# Side-chain preferences of a minibinder against a YdhG-like domain-containing protein

A tryptophan flanked by tyrosines on neighbouring strands marks the site considered here on the target, a YdhG-like domain-containing protein. The binder is a helical miniprotein of 85 residues.

Target sequence: MPELKTRPTDVPPANFIASVDHAGRREDSAKLCALLEEITGEKPVMWGSSIIGFGRYTYVNTTNKPADWPIIGFSPRKANMSLYIMPGFKARPELMDGLGKFKTSVSCLYFNRLSDLDADRLRRLCAWSVETMRERYPTC

Starting binder sequence: MEEEIKKFVRDFEVELAMALMGVPDNEQLQVDFIVKKTMQFRKILRKKFPEEANFRFAIKTIFDIMIEDNGPHSKKTIKRLKKLQ

Computed backbone of the complex, before any changes:
Amino acid sequence: MPELKTRPTDVPPANFIASVDHAGRREDSAKLCALLEEITGEKPVMWGSSIIGFGRYTYVNTTNKPADWPIIGFSPRKANMSLYIMPGFKARPELMDGLGKFKTSVSCLYFNRLSDLDADRLRRLCAWSVETMRERYPTC
Amino acid sequence: MEEEIKKFVRDFEVELAMALMGVPDNEQLQVDFIVKKTMQFRKILRKKFPEEANFRFAIKTIFDIMIEDNGPHSKKTIKRLKKLQ
């Protein structure tokens, strides 16, 4: 098969959230969806099979081709909730300190439940990420 | 130069993480996808950073992220990636 591309689909995010087996992540997905819609002013859109994304930007990828990504997004996974903070975490250590129970990779915040996180710090982190990405990538 | 390499490797990790969400939720398919994309990226790094010191730094940087990160990569994936170093 040709390479699978993570692209917007017409699958309603509400239908996907309803299909999430883990009751806590299903509930938290609805809450996070509402928060990110409020922060971005964008409707949630499915990207590929499992990412709920908000907004869109275009960048030149590591193979020197234009590619689209959501400004911010999340995916309820079997083991955790994955939240994509594209700028990463190094610039806002004060928000990470006291944020709660989580793990990170370069640009992904992993947590079990929203109740494991400080809601105000999470909101501020998401808002900062959205603002930062919009400054770096003016909307197309 | 080190900052440029780190940024480029970061960009790849983000691209991989997002692309992986489009791969069916099957462990073997996800492992194979990660390994294939990392091998392809190694070739890209050789072309982009042809000086041996820079290439070796880039290789160390990507594998440190992929192997020692608390991210979504399984033990099976990490074992396969270590064979590529």

All structures are predicted, and every effect comes from comparing computed interfaces rather than from measurement.

In the starting design, helix 1 of the binder supplies most of the contacts. Its Met18 lies against target Trp69, Pro70, Tyr84 and Met86, while its Glu15 hydrogen-bonds to target Tyr59 and Thr62. Each candidate is made from the best design so far and compared with it.

## Helix 2 and the loop before it

Against the target, Lys37Arg makes for a binder of about the same predicted strength. Lys37, on binder helix 2, forms a salt bridge with target Glu3, whereas the arginine only grazes target Leu4. New contacts elsewhere, including a hydrogen bond from binder Glu13 to target Ser105, may offset the lost bridge. The starting design is retained.

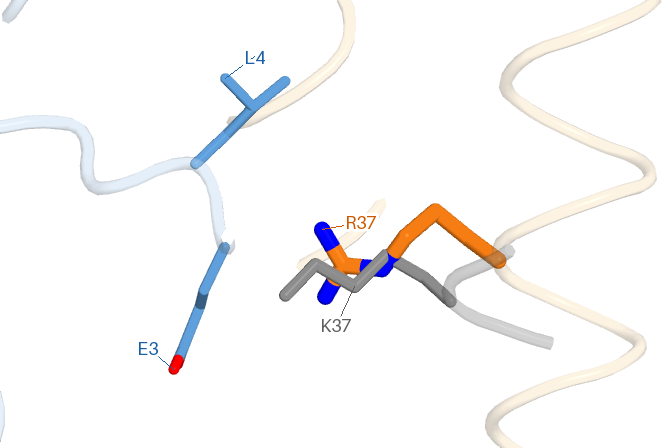
Lys37Arg beside target Glu3 and Leu4, with the old side chain in gray, the new one in orange and target residues in blue. These views use one predicted model apiece and draw its polar contacts as dashes; only those that persist from model to model count as bonds in the text.

The Asp25Glu variant is expected to bind more strongly than the starting design. Asp25, in the binder loop after helix 1, has no lasting contact with the target. Glutamate rests against target Arg77 and Lys78, forming a salt bridge with the former and a hydrogen bond to the backbone of the latter. The charge is the same, so the reach of one extra methylene probably accounts for the gain. The mutation is carried forward.

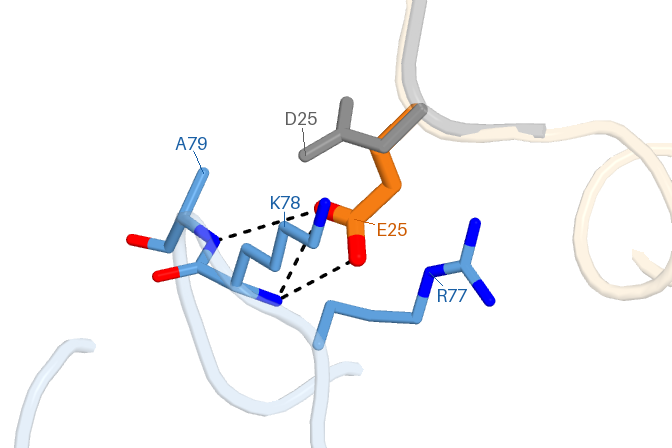
Asp25Glu near target Arg77, Lys78 and Ala79, with the old binder superposed on the new pose.

## Helix 1 and its surroundings

For Phe8Ala, the predicted binding outlook is unfavorable. The ring of Phe8, on binder helix 1, covers target Thr62, which alanine scarcely reaches. The hydrogen bond from the binder's Ala17 backbone to target Tyr84 also disappears, as does the contact of binder Met21 with target Ser75, suggesting that the ring helps seat the whole helix. Phe8 stays.

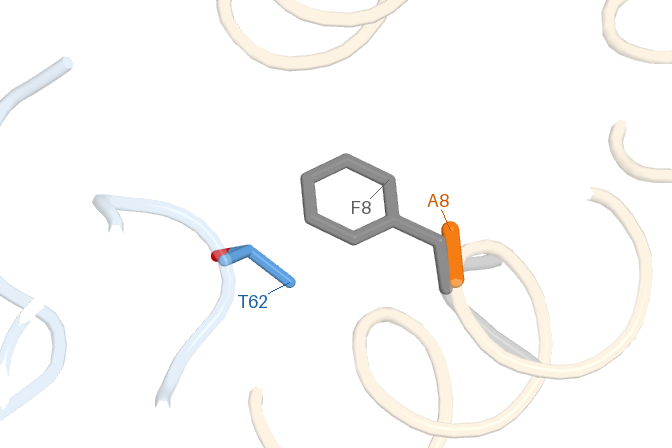
Phe8Ala next to target Thr62.

With Phe12Ile + Glu25Lys, computed affinity falls sharply. Beforehand, binder Phe12 only brushes target Thr62, while binder Glu25 pairs with target Arg77. The candidate cannot be placed reliably on the target, so its contacts are unknown. Repulsion between the new lysine and target Arg77 and Lys78 is plausible, but its share cannot be separated from that of Phe12Ile. Neither mutation is kept.

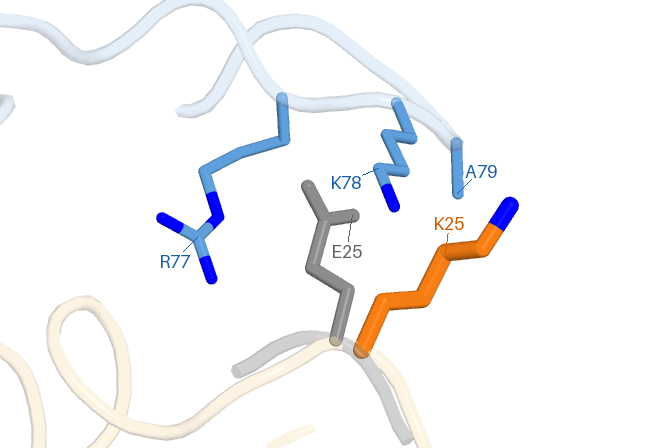
Glu25Lys near target Arg77, Lys78 and Ala79, with the variant superposed on the earlier design's pose.

Lys7Tyr + Met21Tyr makes for a weaker predicted binder. On binder helix 1, Tyr7 reaches target Arg136, where lysine had no consistent partner. Tyr21 keeps the methionine's packing against target Ile51, Ser75 and Arg77, but exchanges backbone hydrogen bonds to target Ser50 and Arg77 for side-chain bonds to Ser82 and Tyr84. Binder Ala17 loses its bond to target Tyr84, and binder Met18 loses target Pro70 and Met86. The larger ring at position 21 may displace these neighbours, although neither mutation is tested alone. The pair is set aside.

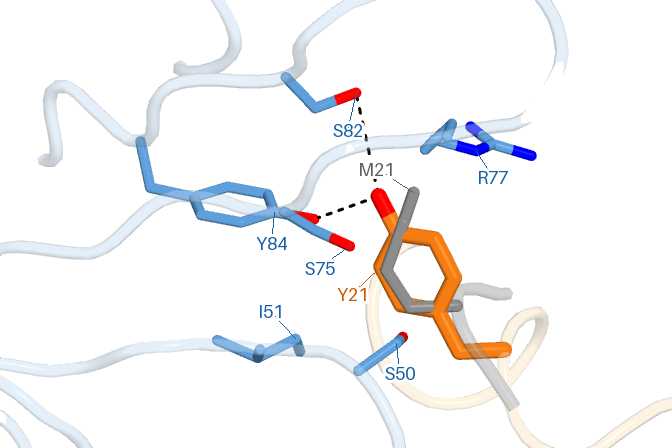
Met21Tyr among target Ser50, Ile51, Ser75, Arg77, Ser82 and Tyr84.

The Glu15Asp + Ala17Val variant is expected to bind more weakly than the best design so far. In that design, binder Glu15 bonds to target Tyr59 and Thr62 and leans on Trp69, while the backbone of binder Ala17 bonds to target Tyr84. No dependable arrangement emerges for the candidate. Aspartate may be too short for the same network, and β-branched valine is generally less suited to a helix, so either could contribute. Both are dropped.

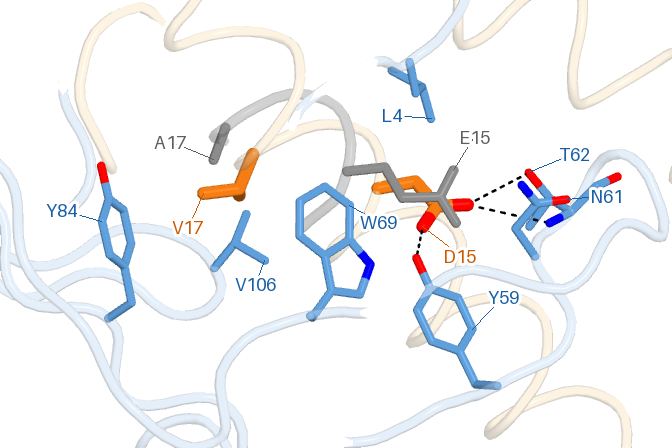
Glu15Asp + Ala17Val with target residues including Tyr59, Thr62, Trp69 and Tyr84.

The predicted outlook for Met21Pro is a large gain in binding. Near the end of binder helix 1, proline retains the packing against target Ile51 and Arg77 and the backbone hydrogen bond to Arg77, while giving up Ser50 and Ser75. Binder Met18 gains a backbone hydrogen bond to target Thr6 and loses target Met86. These contacts do not explain the size of the effect; a compact, rigid ring may fix the helix end in a shape that fits the site. Pro21 joins Glu25 in the best design so far.

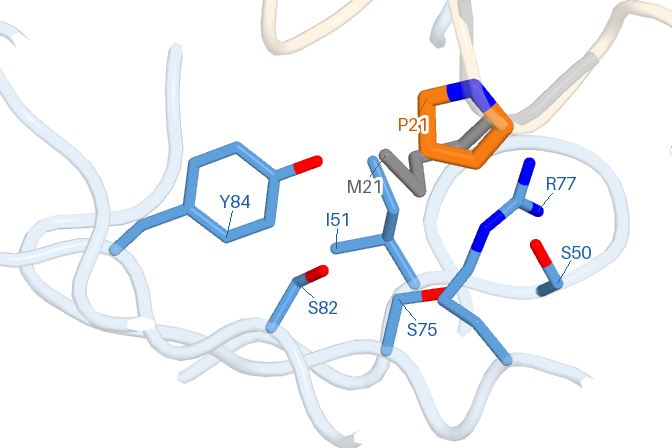
Met21Pro with target Ile51, Arg77 and Tyr84 among the surrounding residues.

With Gly22Leu, modelled affinity is roughly maintained. Binder Gly22 has only a glancing contact with target Ser49, whereas leucine lies against target Leu4, Lys5, Thr6 and Gly48. Meanwhile, the backbone hydrogen bond of binder Pro21 moves from target Arg77 to Ser49. The extra packing brings no evident net benefit, and glycine remains.

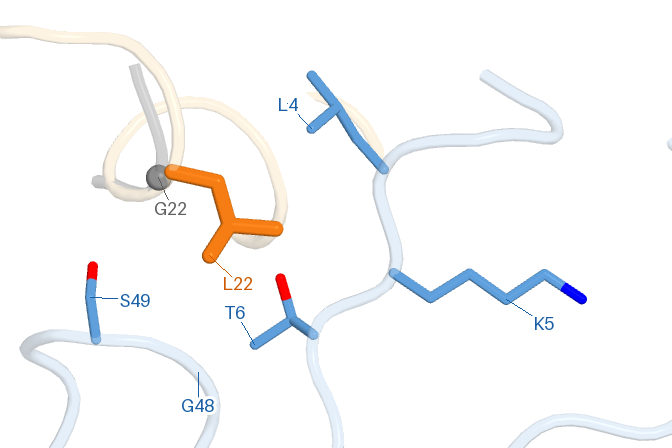
Gly22Leu beside target Leu4, Lys5, Thr6, Gly48 and Ser49.

## The rim and centre of the interface

Gln40Ala leaves the binder essentially unchanged in predicted strength. Gln40, on binder helix 2, just skims target Met1, and alanine makes no persistent contact. The position appears peripheral, and the mutation is not adopted.

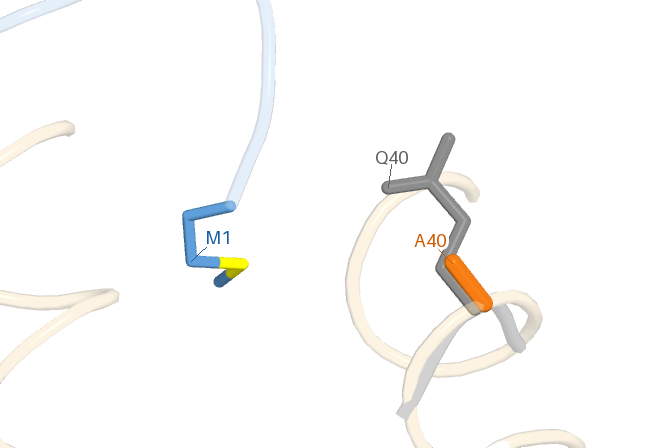
Gln40Ala near target Met1.

The Ala17Glu variant is predicted to bind more tightly than the best design so far. This helix 1 position keeps its backbone bond to target Tyr84. The new side chain hydrogen-bonds to target Ser105 and Ser107 and to the backbone of Val106 and Ser107, and lies along Val106 and Cys108. Hydroxyls and backbone amides are good partners for a carboxylate, which probably explains the gain. Nearby, binder Asp69 and Asn70 engage the target between Lys103 and Ser105, while binder Ile65 leaves target Val106. Glu17 is carried forward.

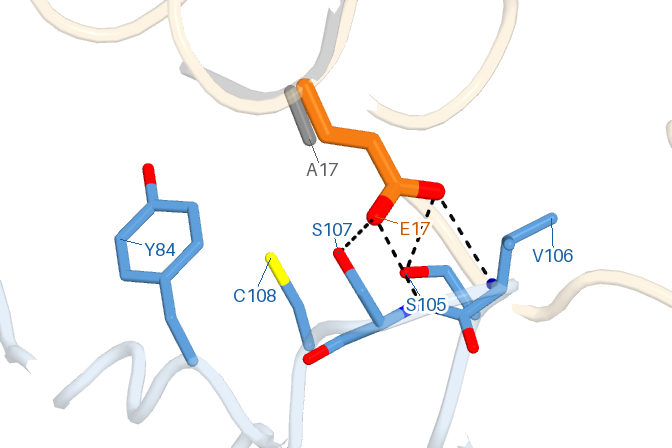
Ala17Glu with target Tyr84, Ser105, Val106, Ser107 and Cys108.

For Lys6Arg + Met18His, the computed outlook is weaker binding. Binder position 6 has no stable target contact with either side chain. His18 hydrogen-bonds to target Trp69 and touches Met86 in place of Pro70, but binder Glu15 loses its hold on target Tyr59 and Trp69. A polar ring may suit this largely nonpolar patch less well than flexible methionine, though the paired change leaves that uncertain. Neither mutation is retained.

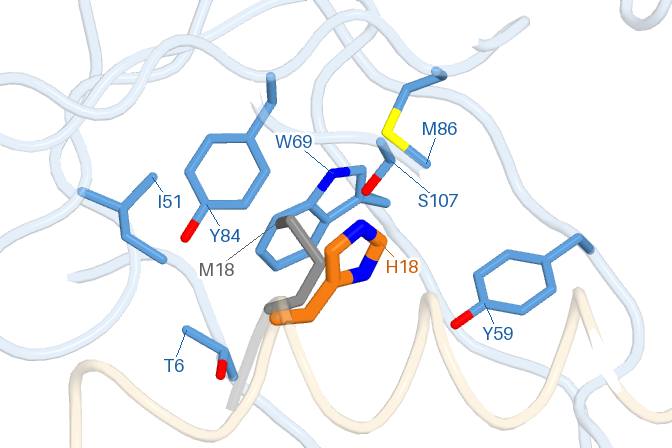
Met18His with target residues including Tyr59, Trp69, Tyr84 and Met86.

With Pro21Gln, predicted affinity declines. Glutamine preserves the contact with target Ile51 and the backbone bond to target Arg77, but no longer packs against that arginine. One helical turn away, binder Glu17 loses its bond to target Tyr84 and its contact with Cys108. This is consistent with proline helping to position the adjacent turn, and Pro21 stays.

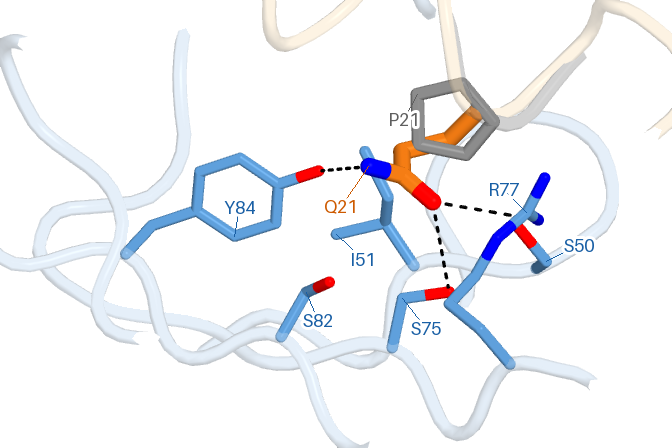
Pro21Gln among target Ser50, Ile51, Ser75, Arg77, Ser82 and Tyr84.

## Helices 1 and 3 around the target's Val106 loop

Asp69His yields a binder of similar predicted strength. On binder helix 3, aspartate touches target Ser105; histidine adds contact with target Val106 and a hydrogen bond to the Thr104 backbone. Binder Asn70, however, releases target Lys103 and Thr104, so one set of contacts seems to replace another. Asp69 is kept.

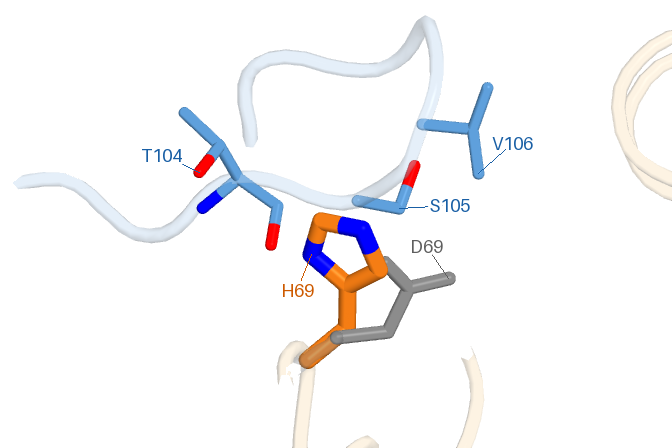
Asp69His beside target Thr104, Ser105 and Val106.

The Glu17Gly + Pro21Ala variant is expected to bind far more weakly than the best design so far. Glycine removes the binder's Glu17 network with target Ser105 through Cys108 and hardly meets Tyr84. Binder Ala21 still contacts target Ile51 and bonds through its backbone to Ser50 and Arg77, but binder Met18 loses its bond to target Thr6. Lost hydrogen bonds and a more flexible helix may both contribute. The pair is discarded.

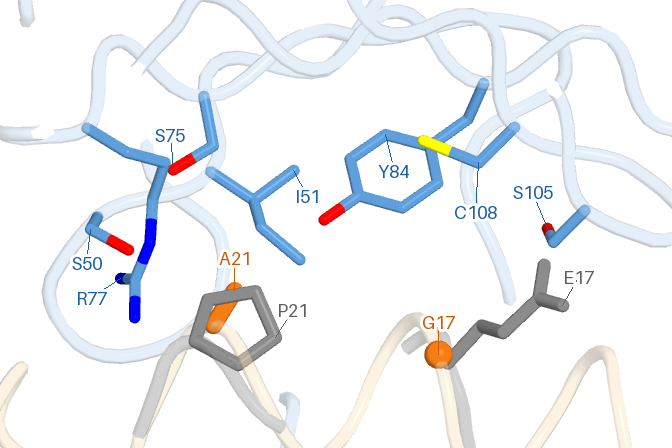
Glu17Gly + Pro21Ala with target residues including Ile51, Arg77, Tyr84, Ser105 and Cys108.

The predicted binding outlook for Arg10Val + Pro21Gln is strongly negative. Arg10, on binder helix 1, hydrogen-bonds to the backbone of target Met86 and Pro87, whereas valine keeps only the contact with target Val106. Binder Gln21 here bonds to target Ser50, Ser75, Arg77 and Tyr84, yet binder Glu17 loses its Tyr84 bond and its packing against target Val106 and Cys108. The drop exceeds that for Pro21Gln alone, suggesting that the arginine's bonds matter, at least in this background. Neither mutation is carried forward.

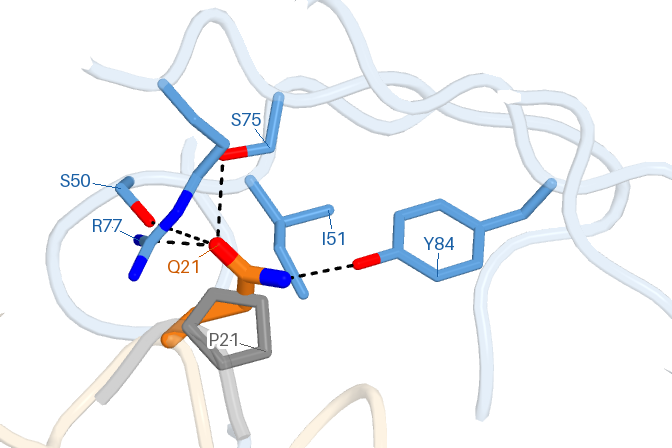
Pro21Gln with target Ser50, Ile51, Ser75, Arg77 and Tyr84.

With Glu17Pro, computed affinity drops steeply, and the model gives no trustworthy placement of the binder. Proline lacks the carboxylate that engages target Ser105 and Ser107, and it cannot donate a helical backbone hydrogen bond. Position 17 lies further inside binder helix 1 than position 21, so a distortion here is probably more costly. Glu17 remains.

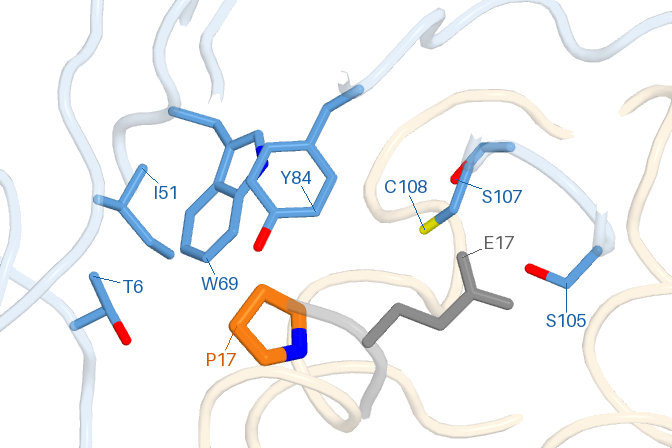
Glu17Pro with target residues including Trp69, Tyr84, Ser105 and Ser107.

Asp69Thr makes little difference to predicted binding. Threonine rests against target Ser105 as aspartate does, while binder Asn70 again loses target Lys103 and Thr104. Together with the histidine result, this suggests a tolerant binder position and a minor role for the Asn70 contacts. The mutation is not adopted.

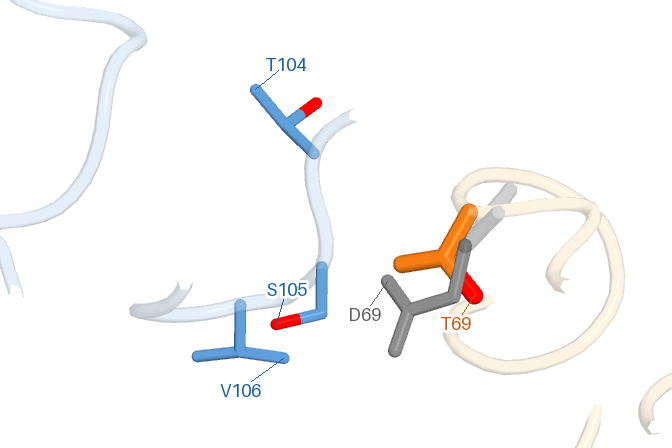
Asp69Thr beside target Thr104, Ser105 and Val106.

The Glu13Phe + Gly71Phe variant is expected to bind more strongly than the best design so far. On binder helix 1, Phe13 lies against target Val106 as glutamate did, plausibly offering a better nonpolar match. Phe71, in the binder loop after helix 3, makes only marginal contact, like the glycine it replaces. Elsewhere, binder Lys37 and Asp69 gain salt bridges with target Glu3 and Lys90, respectively, and binder Glu25 bonds to the target's Ala79 backbone, while some packing, such as that of binder Glu15 against target Asn61, is lost. Neither mutation can be credited alone, and both are kept.

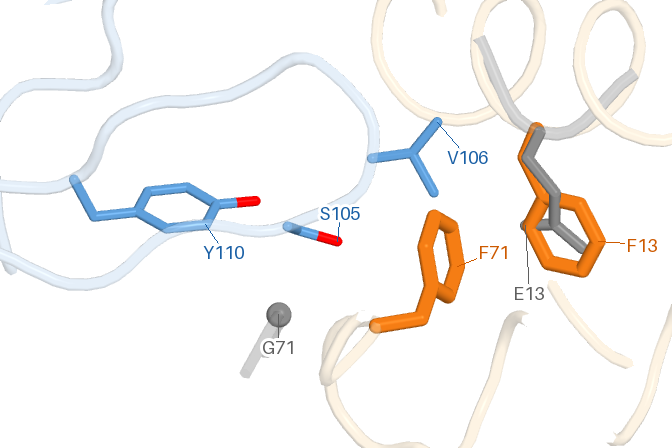
Glu13Phe + Gly71Phe near target Ser105, Val106 and Tyr110.

## The interface as a whole

The best design overall carries Glu13Phe + Ala17Glu + Met21Pro + Asp25Glu + Gly71Phe. It is predicted to bind far better than the starting design, and its interface is modelled with confidence.

Final binder sequence: MEEEIKKFVRDFFVELEMALPGVPENEQLQVDFIVKKTMQFRKILRKKFPEEANFRFAIKTIFDIMIEDNFPHSKKTIKRLKKLQ

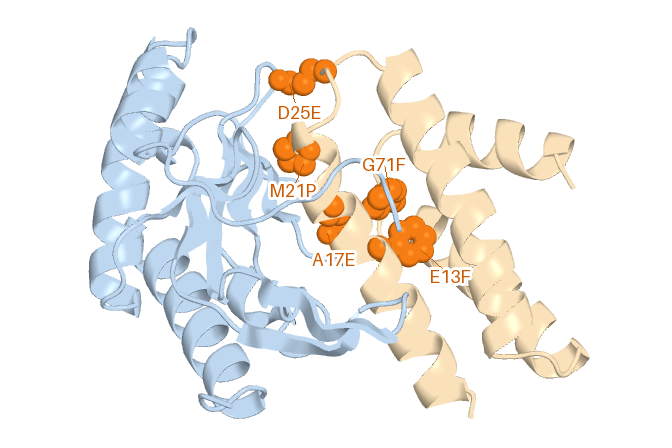
The final complex, with the target in pale blue, the binder in pale orange and the side chains that differ from the start as orange spheres.

The predictions favor an interface carried by binder helix 1 and the loop after it. Glutamate suits three binder positions: 15 for target Tyr59 and Thr62, 17 for target Ser105 through Ser107, and 25 for target Arg77, which aspartate does not engage. Binder Arg10 adds hydrogen bonds to the target backbone at Met86 and Pro87. For packing, the predictions favor binder Phe8 over target Thr62, Met18 against target Trp69 and Tyr84, and especially a compact proline at 21 against target Ile51 and Arg77. Phenylalanines at binder positions 13 and 71 are supported only as a pair, and the mutations tried at 22, 37, 40 and 69 have little effect.

The predictions disfavor alanine at binder position 8, proline at 17 and glutamine in place of Pro21. On the weaker evidence of paired mutations, they also disfavor removing Arg10, shortening Glu15, placing glycine at 17, making position 18 polar, putting a bulky ring at 21 and reversing the charge at 25. Added contacts alone are no guide to predicted affinity: a new side chain appears to help when it suits its own patch and leaves the main contacts of helix 1 in place.